Fitting a helical minibinder to a YdhG-like protein

A tyrosine stood on a β-strand of the binding site, in the company of two methionines, a histidine and an arginine. The site belonged to a YdhG-like domain-containing protein from the Terrabacteria group, the target of an 85-residue minibinder. Every structure and outcome described here was predicted by computer, and none was tested by experiment.

Target sequence: MQSRAADVDAYLAEVPTERWPVLVALRDRCRAALPGYEEGMAHGMPSYARRGIVAVAWASQKRYVSLYVMEAEVVDGHREELAASGASVGKGCIRFAGPEKIDLALVDRLLRATATSATALC

Starting binder: SFESRKKELEKYQFKRTLSQVELLILKFEDRLNHDIDFDLEEMREEFKKILDENKDKVNEKYYKELENEVKKFDKKVLKKLKKKQ

Predicted starting complex, target first:
């Protein structure tokens, strides 16, 4: 059930091939938008942490792609825009029903908002 | 002051571990509400692993707070599972 991949490269090798293009792009957006964060694996999911504090994680789930943003206020600030794009939005959790539903430009703005707010990590 | 810096370090260590607990809560709450493959035993093993791995890394007060957060979530999950029956 949970991935045992040791790093994100190994994780991507496990996901459905039809999701590869969008998940590689999502990974690239995370890396670009979260400078100074360490990419790794947390609880079977690609994750981005600064000084050990996780800010973002994502996962290829059975029926959706999930994006977890630990600062729920950042998700709340983008809630209407995310919902209009077709995403299902919970507290700190965004669910995309399929790869075509992932608005990478919107995700990029969400990730950059997380990075700006991360000054509170220290 | 030494005491002020010590309290800042203890709070930082708590935030590190808390972020792991909170990520797990998001993960399993999402699965419980939207995934037919929810596994209660897997969830409990994951939380136990985080708590065990961090027992010596946070002070006793903060460790109890982390345990309480896990207990609260476990009760929430059990309540939802009972309603599904």
């Amino acid at each position: 059930m949970q991935s045992r991949a040791a790093d994100v490269d190994a994780y991507l090798a496990e996901v459905p091939t039809e999701r590869w293009p969008v998940l590689v792009a999502l990974r690239d957006r995370c890396r670009a938008a979260l400078p100074g964060y360490e990419e790794g694996m947390a609880h079977g999911m690609p994750s981005y942490a600064r000084r050990g504090i996780v800010a973002v994680a994502w996962a290829s789930q059975k029926r959706y792609v999930s994006l977890y943003v630990m600062e729920a206020e950042v998700v709340d600030g983008h809630r209407e825009e995310l919902a209009a794009s077709g995403a299902s939005v919970g507290k700190g959790c965004i669910r995309f029903a399929g790869p075509e539903k992932i608005d990478l430009a919107l995700v990029d703005r969400l990730l950059r908002a997380t990075a700006t707010s991360a000054t509170a990590l220290c | 002051s030494f005491e002020s810096r010590k309290k800042e370090l203890e709070k930082y260590q708590f935030k590190r571990t808390l972020s792991q607990v909170e990520l797990l809560i998001l993960k399993f709450e999402d699965r419980l509400n939207h995934d037919i493959d929810f596994d209660l035993e897997e969830m409990r093993e994951e939380f136990k692993k985080i708590l065990d791995e961090n027992k010596d890394k946070v002070n006793e007060k903060y460790y109890k707070e982390l345990e309480n957060e896990v207990k609260k979530f476990d009760k929430k999950v059990l309540k939802k599972l009972k309603k599904k029956q």

The binder laid its first helix across the site. Its L23 and L26 rested on that tyrosine, target Y68, while its D30 hydrogen-bonded to target Y64 and Y68 and formed a salt bridge with target R95. Each step added mutations to the running best, initially this design.

Step 1 was Y12→W/Q20→T/K27→F. Binder Y12 had touched target R51 and I53, Q20 had hydrogen-bonded to target H43, and K27 to target Q2 and the H43 backbone. Carrying these mutations, the binder was predicted to bind far worse. W12 lost target I53, T20 kept only a backbone hydrogen bond, and F27 lay against target Q2 and M45 without hydrogen bonding. The accumulated losses probably mattered, though no single mutation could be blamed.

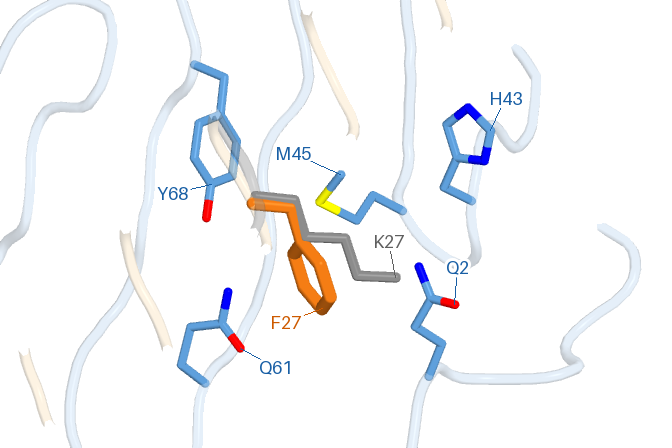
K27→F near target Q2, H43 and M45, with the old side chain gray, the new one orange and target residues blue. Here and below, any dashes link polar atoms that lie close in one sampled model; only those that persist from model to model count as bonds in the text.

Step 2 was E22→R/H34→M. Binder E22 had grazed target M70, while H34 had lain against target Y64 and R95, hydrogen-bonding to the latter. The computed verdict was stabilizing for binding, and both mutations were kept. R22 remained peripheral, and M34 touched both former partners without the hydrogen bond. A flexible, nonpolar chain may have suited the tyrosine ring and arginine stem well enough to offset the loss of a salt bridge between binder D37 and target K62.

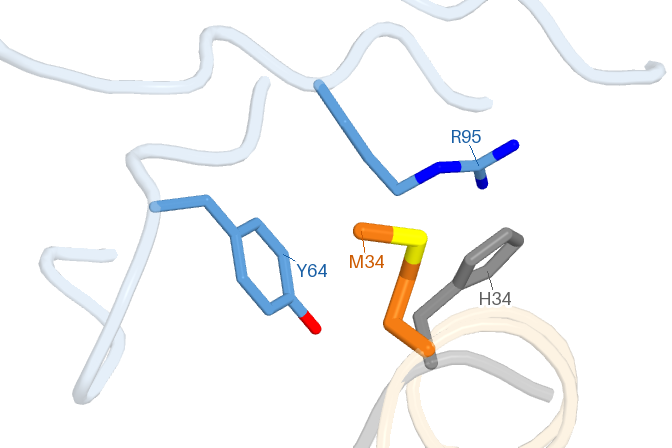
H34→M beside target Y64 and R95.

Step 3, D30→N/M34→V, altered two binder residues facing target Y64 and R95. Predicted binding held, and the running best was retained. N30 kept both hydrogen bonds to the tyrosines and replaced the salt bridge with another, while V34 preserved the packing. Hydrogen bonding at position 30 therefore seemed more important than charge.

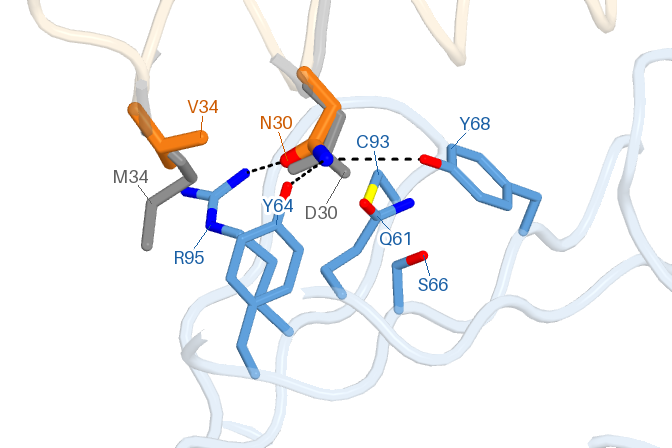
D30→N/M34→V among target Y64, Y68 and R95.

Step 4 was R22→V/L23→N/K27→N. Binder L23 had nestled among target H43, M45, A57, Y68 and M70, with R22 brushing target M70 and K27 reaching target Q2, H43 and M45. The modelled interaction suffered severely, and the binder could not be placed reliably. A polar amide in the leucine's largely hydrophobic pocket was a likely cause.

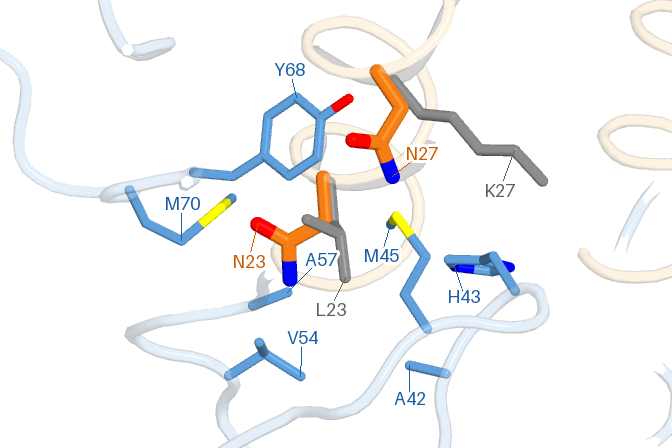
L23→N/K27→N overlaid on the earlier pose, near target H43, M45 and Y68.

Step 5, L24→I/I50→R, replaced two binder residues resting on target H43. With this pair, the binder was expected to bind worse than the running best. I24 kept its contact, but R50 scarcely reached the histidine, which gained a hydrogen bond from binder E46 and lost those from binder Q20. The new branching or the bulky charge may have disturbed this polar arrangement.

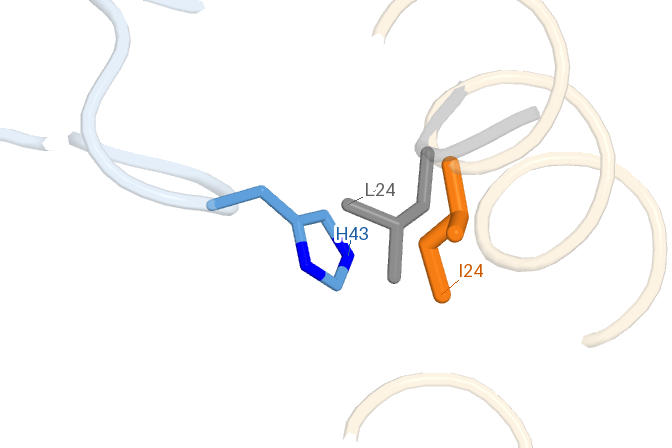
L24→I beside target H43.

Step 6 was K15→N/L26→G/R31→N. Binder K15 had touched target I53, L26 had covered target Y68, M70 and G92, and R31 had skimmed the target's N-terminus. The change was computed to be strongly destabilizing for binding. N15 met target C122 and N31 stayed marginal, while G26 only grazed target Y68. Glycine removes the side chain and tends to loosen a helix, and both effects plausibly contributed.

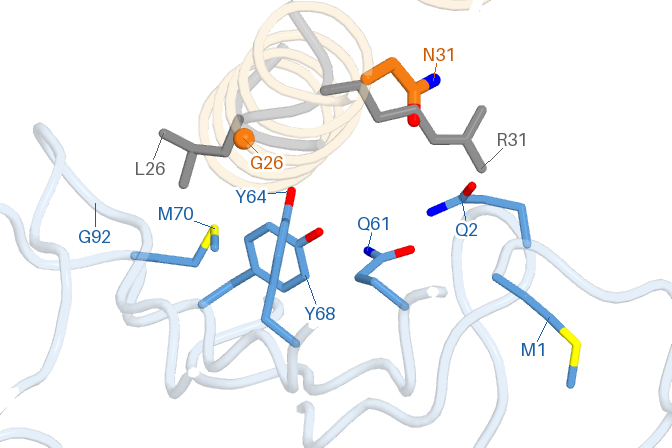
L26→G/R31→N with target Q2, Y68, M70 and G92.

Step 7, L23→N/E46→Q, changed the binder's pocket leucine and a glutamate hydrogen-bonded to target Q2. Predicted binding worsened greatly, leaving no dependable picture of the complex. Since glutamate to glutamine is a mild exchange, suspicion fell on the cost of burying asparagine away from water.

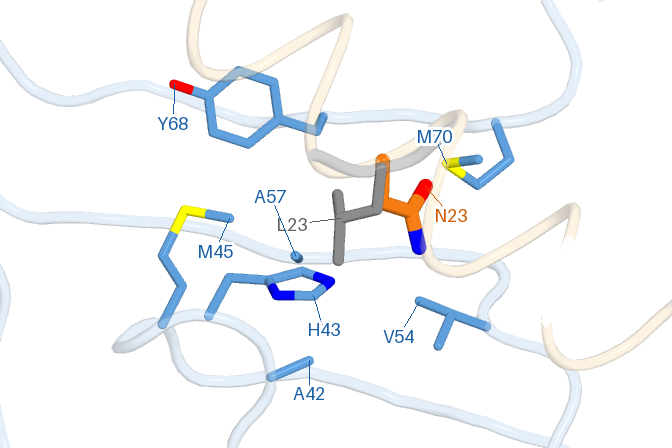
L23→N overlaid on the earlier pose, among target M45, A57, Y68 and M70.

Step 8 was Y12→H/I50→A. In the running best, Y12 lay against target R51 and hydrogen-bonded to its backbone, while I50 touched target H43. The modelled interaction benefited, and both mutations were carried forward. H12 kept the R51 contacts and also reached target I53, whereas A50 made little contact. The smaller ring may have fitted better, although alanine might also have relieved crowding.

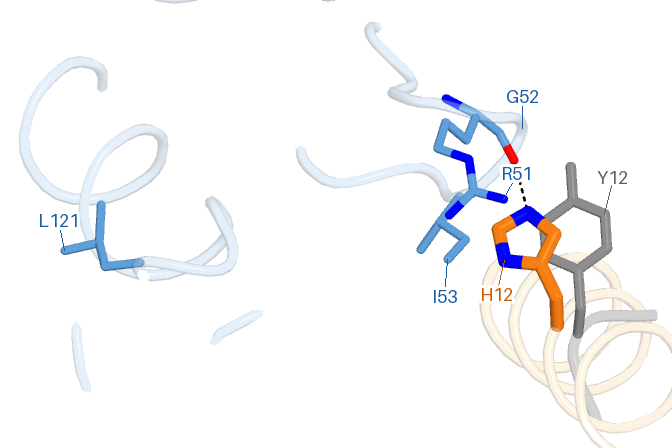
Y12→H beside target R51, G52 and I53.

Step 9, L23→M/L26→A, replaced both binder leucines lying on target Y68. So altered, the binder was predicted to bind far worse. M23 traded target A57 and Y68 for A42 and V54, and A26 lost target M70 and G92. Binder Q20 also lost its hydrogen bonds to target H43. Apparently this surface required a particular size and shape as well as hydrophobicity.

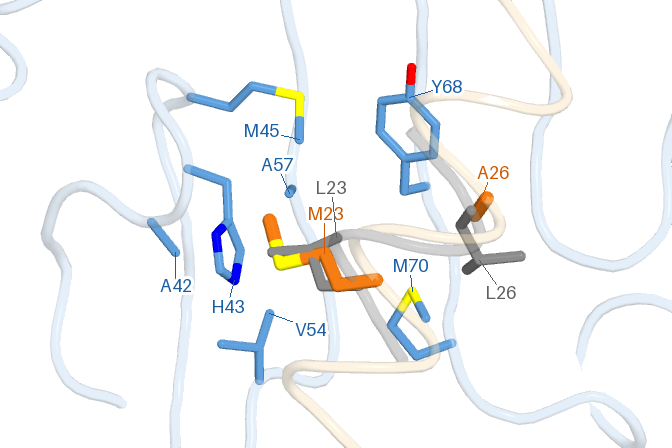
L23→M/L26→A among target A42, V54, Y68 and M70.

Step 10, L26→T/D30→V, changed the binder leucine over target M70 and the aspartate paired with target R95. The prediction was a large destabilization of binding, with no trustworthy placement. Both mutations probably mismatched their surroundings, since threonine brings a hydroxyl to a nonpolar patch and valine's side chain cannot accept hydrogen bonds.

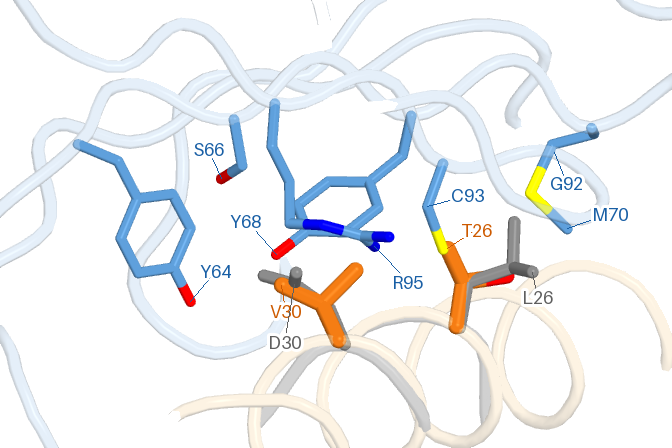
L26→T/D30→V overlaid on the earlier pose, near target Y64, Y68, M70 and R95.

Step 11, L23→N/L24→Q, put amides in place of the binder's pocket leucine and its neighbor on target H43. Computed binding worsened sharply, and the binder's position became uncertain. Every variant containing N23 had behaved this way, whatever accompanied it, which strengthened the case against that residue.

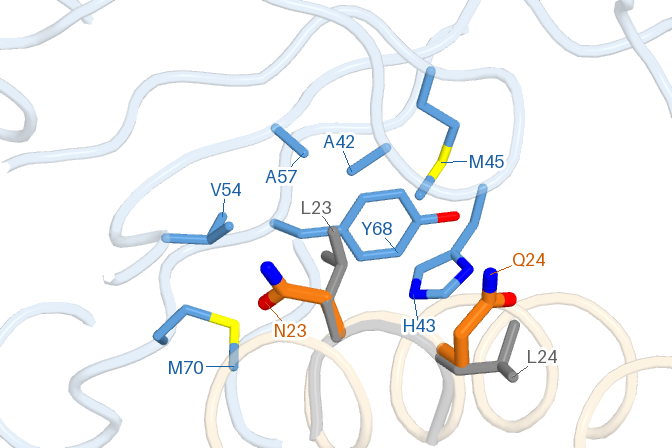
L23→N/L24→Q overlaid on the earlier pose, near target H43, M45 and M70.

Step 12 was K7→R/R16→I/R31→L. Binder K7 had made no consistent contact, R16 had rested on target G52, and R31 had brushed target Q2. The predicted interaction benefited, and this became the running best. R7 still lacked a partner, I16 covered target G52, L31 grazed target Q61 and Y64, and binder E46 gained a hydrogen bond to target Q2. Shedding positive charge near an arginine-rich site may have helped, but these modest contact changes did not settle the cause.

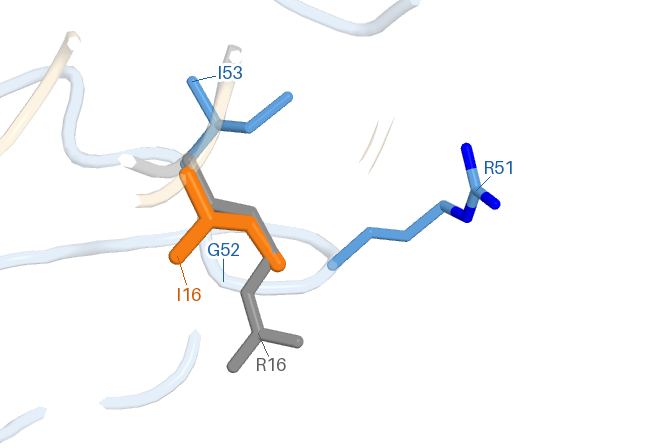
R16→I beside target R51, G52 and I53.

Step 13, L24→H/L26→T/D30→W, altered binder contacts with target H43, M70 and R95, respectively. Bearing all three, the binder was expected to bind far worse, and no convincing complex emerged. Tryptophan was probably too bulky for the aspartate's polar niche, and threonine too short to replace leucine.

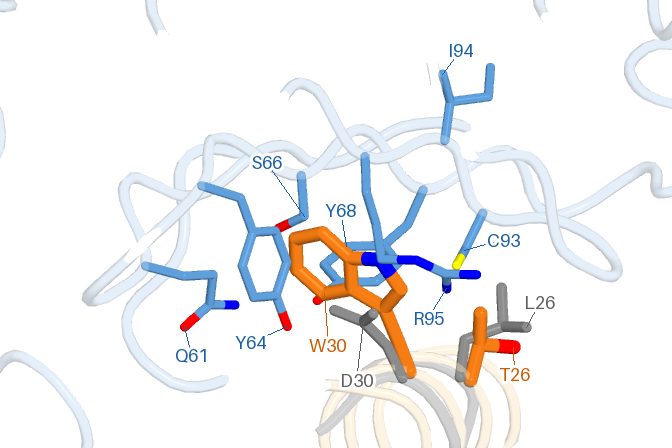
L26→T/D30→W overlaid on the earlier pose, near target Y64, Y68 and R95.

Step 14 was R22→E/L24→P/D30→R. Binder R22 had skimmed target M70, L24 had touched target H43, and D30 had paired with target R95. The computed verdict was heavily destabilizing for binding, and the new contacts could not be established. Proline may have broken the helix, while R30 would likely have repelled the target's arginine.

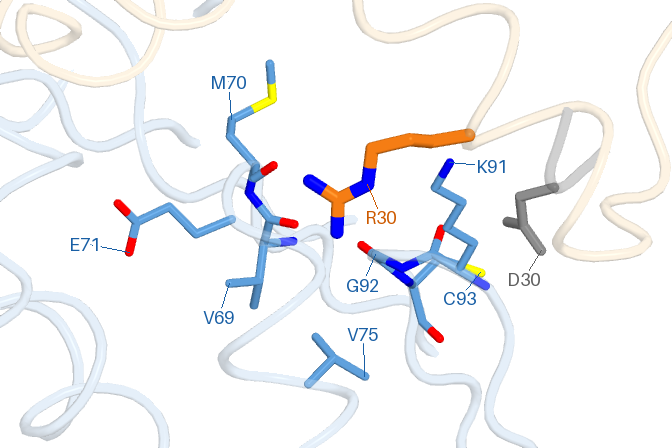
D30→R overlaid on the earlier pose, with target M70, K91, G92 and C93.

Step 15 was K27→Y/K72→N. Binder K27 had lain on target M45 and hydrogen-bonded to the H43 backbone, while K72, in the third helix, had no regular target partner. Predicted binding held level, and neither mutation was kept. Y27 touched target Q2 and M45 without the hydrogen bond. New hydrogen bonds from binder D30 to target Q61 and S66 may have compensated.

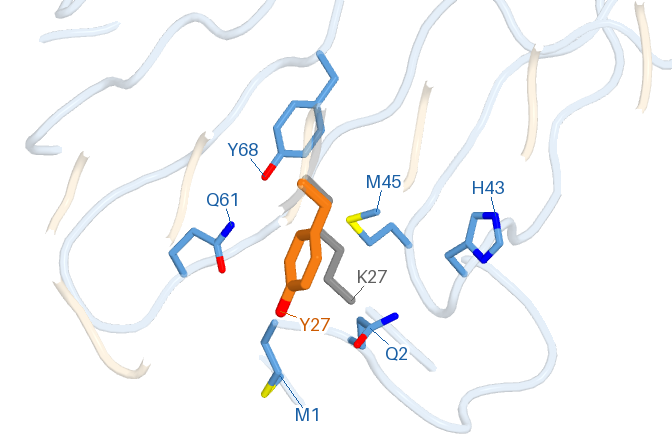
K27→Y near target Q2, H43 and M45.

Step 16, K27→Y/I36→V, combined the same lysine replacement with a change to a binder loop residue that had grazed target R63. The modelled interaction was essentially unaffected, and the running best stood. Y27 made the same contacts as in step 15, and V36 only brushed target Y64. The lysine's hydrogen bond again appeared replaceable.

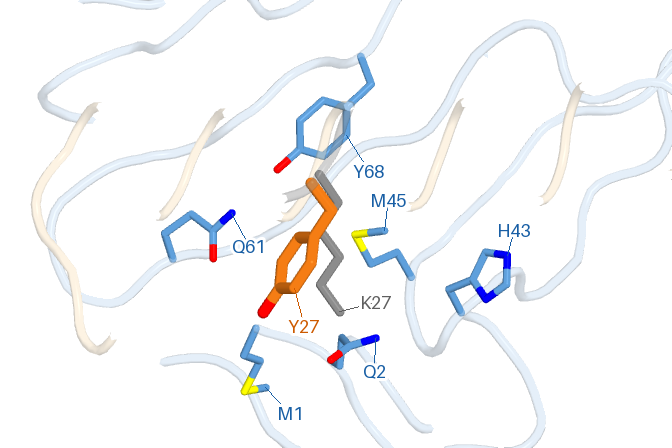
K27→Y with target Q2, M45, Q61 and Y68.

Step 17 was S19→A/L24→I/L26→R. Binder S19 had touched target I53 and V54 and hydrogen-bonded to the V54 backbone, while the leucines had covered target H43, Y68, M70 and G92. Carrying these mutations, the binder was predicted to bind worse. I24 and R26 kept their predecessors' partners, but A19 made only glancing contact. The missing serine hydroxyl may have been costly, as may the loss of hydrogen bonds between binder Q20 and target H43, seen in both I24 variants.

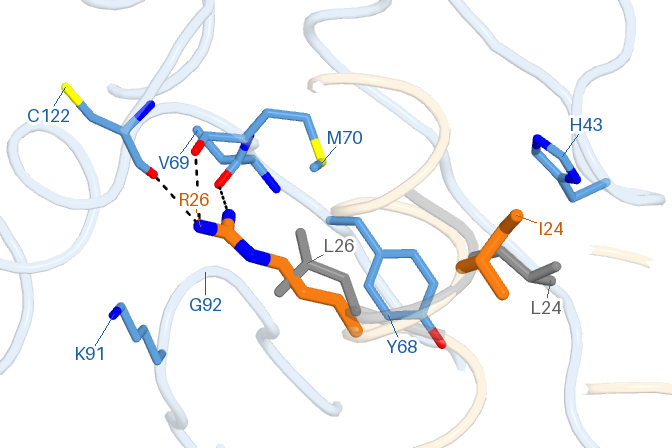
L24→I/L26→R near target H43, Y68, M70 and G92.

The overall best was the design from step 12. It carried K7→R/Y12→H/R16→I/E22→R/R31→L/H34→M/I50→A and was predicted to bind far better than the starting binder, through a confidently modelled interface.

Final binder: SFESRKRELEKHQFKITLSQVRLLILKFEDLLNMDIDFDLEEMREEFKKALDENKDKVNEKYYKELENEVKKFDKKVLKKLKKKQ

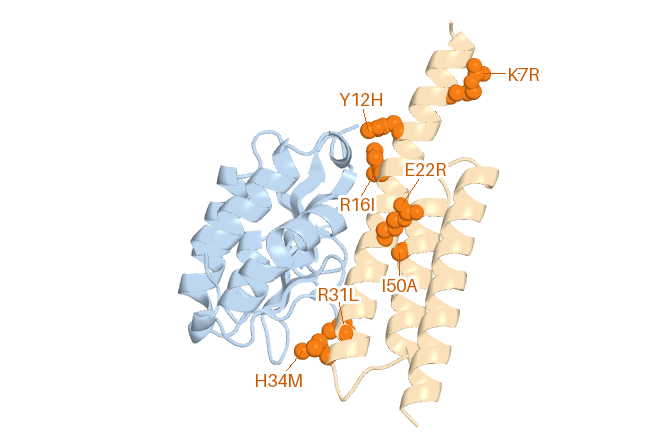
The final complex, with the target pale blue, the binder pale orange and side chains that differ from the start as orange spheres.

Against this target, the predictions favored a helix anchored by binder positions 23, 26 and 30. Leucines at 23 and 26 suited the hydrophobic surface around target M45, Y68 and M70. Position 30 called for a compact hydrogen-bonding residue, aspartate or apparently asparagine, to meet target Y64, Y68 and R95. Binder S19 and Q20 added hydrogen bonds to target V54 and H43, and position 27 accepted lysine or tyrosine.

The predicted gains came around this core, in designs with histidine at 12, nonpolar residues at 16, 31 and 34, and alanine at 50, although none of these was tried alone. The predictions disfavored combinations that put asparagine at 23, shortened the side chain at 26, placed valine, tryptophan or arginine at 30, introduced proline into the helix, or cost binder Q20 its hydrogen bonds.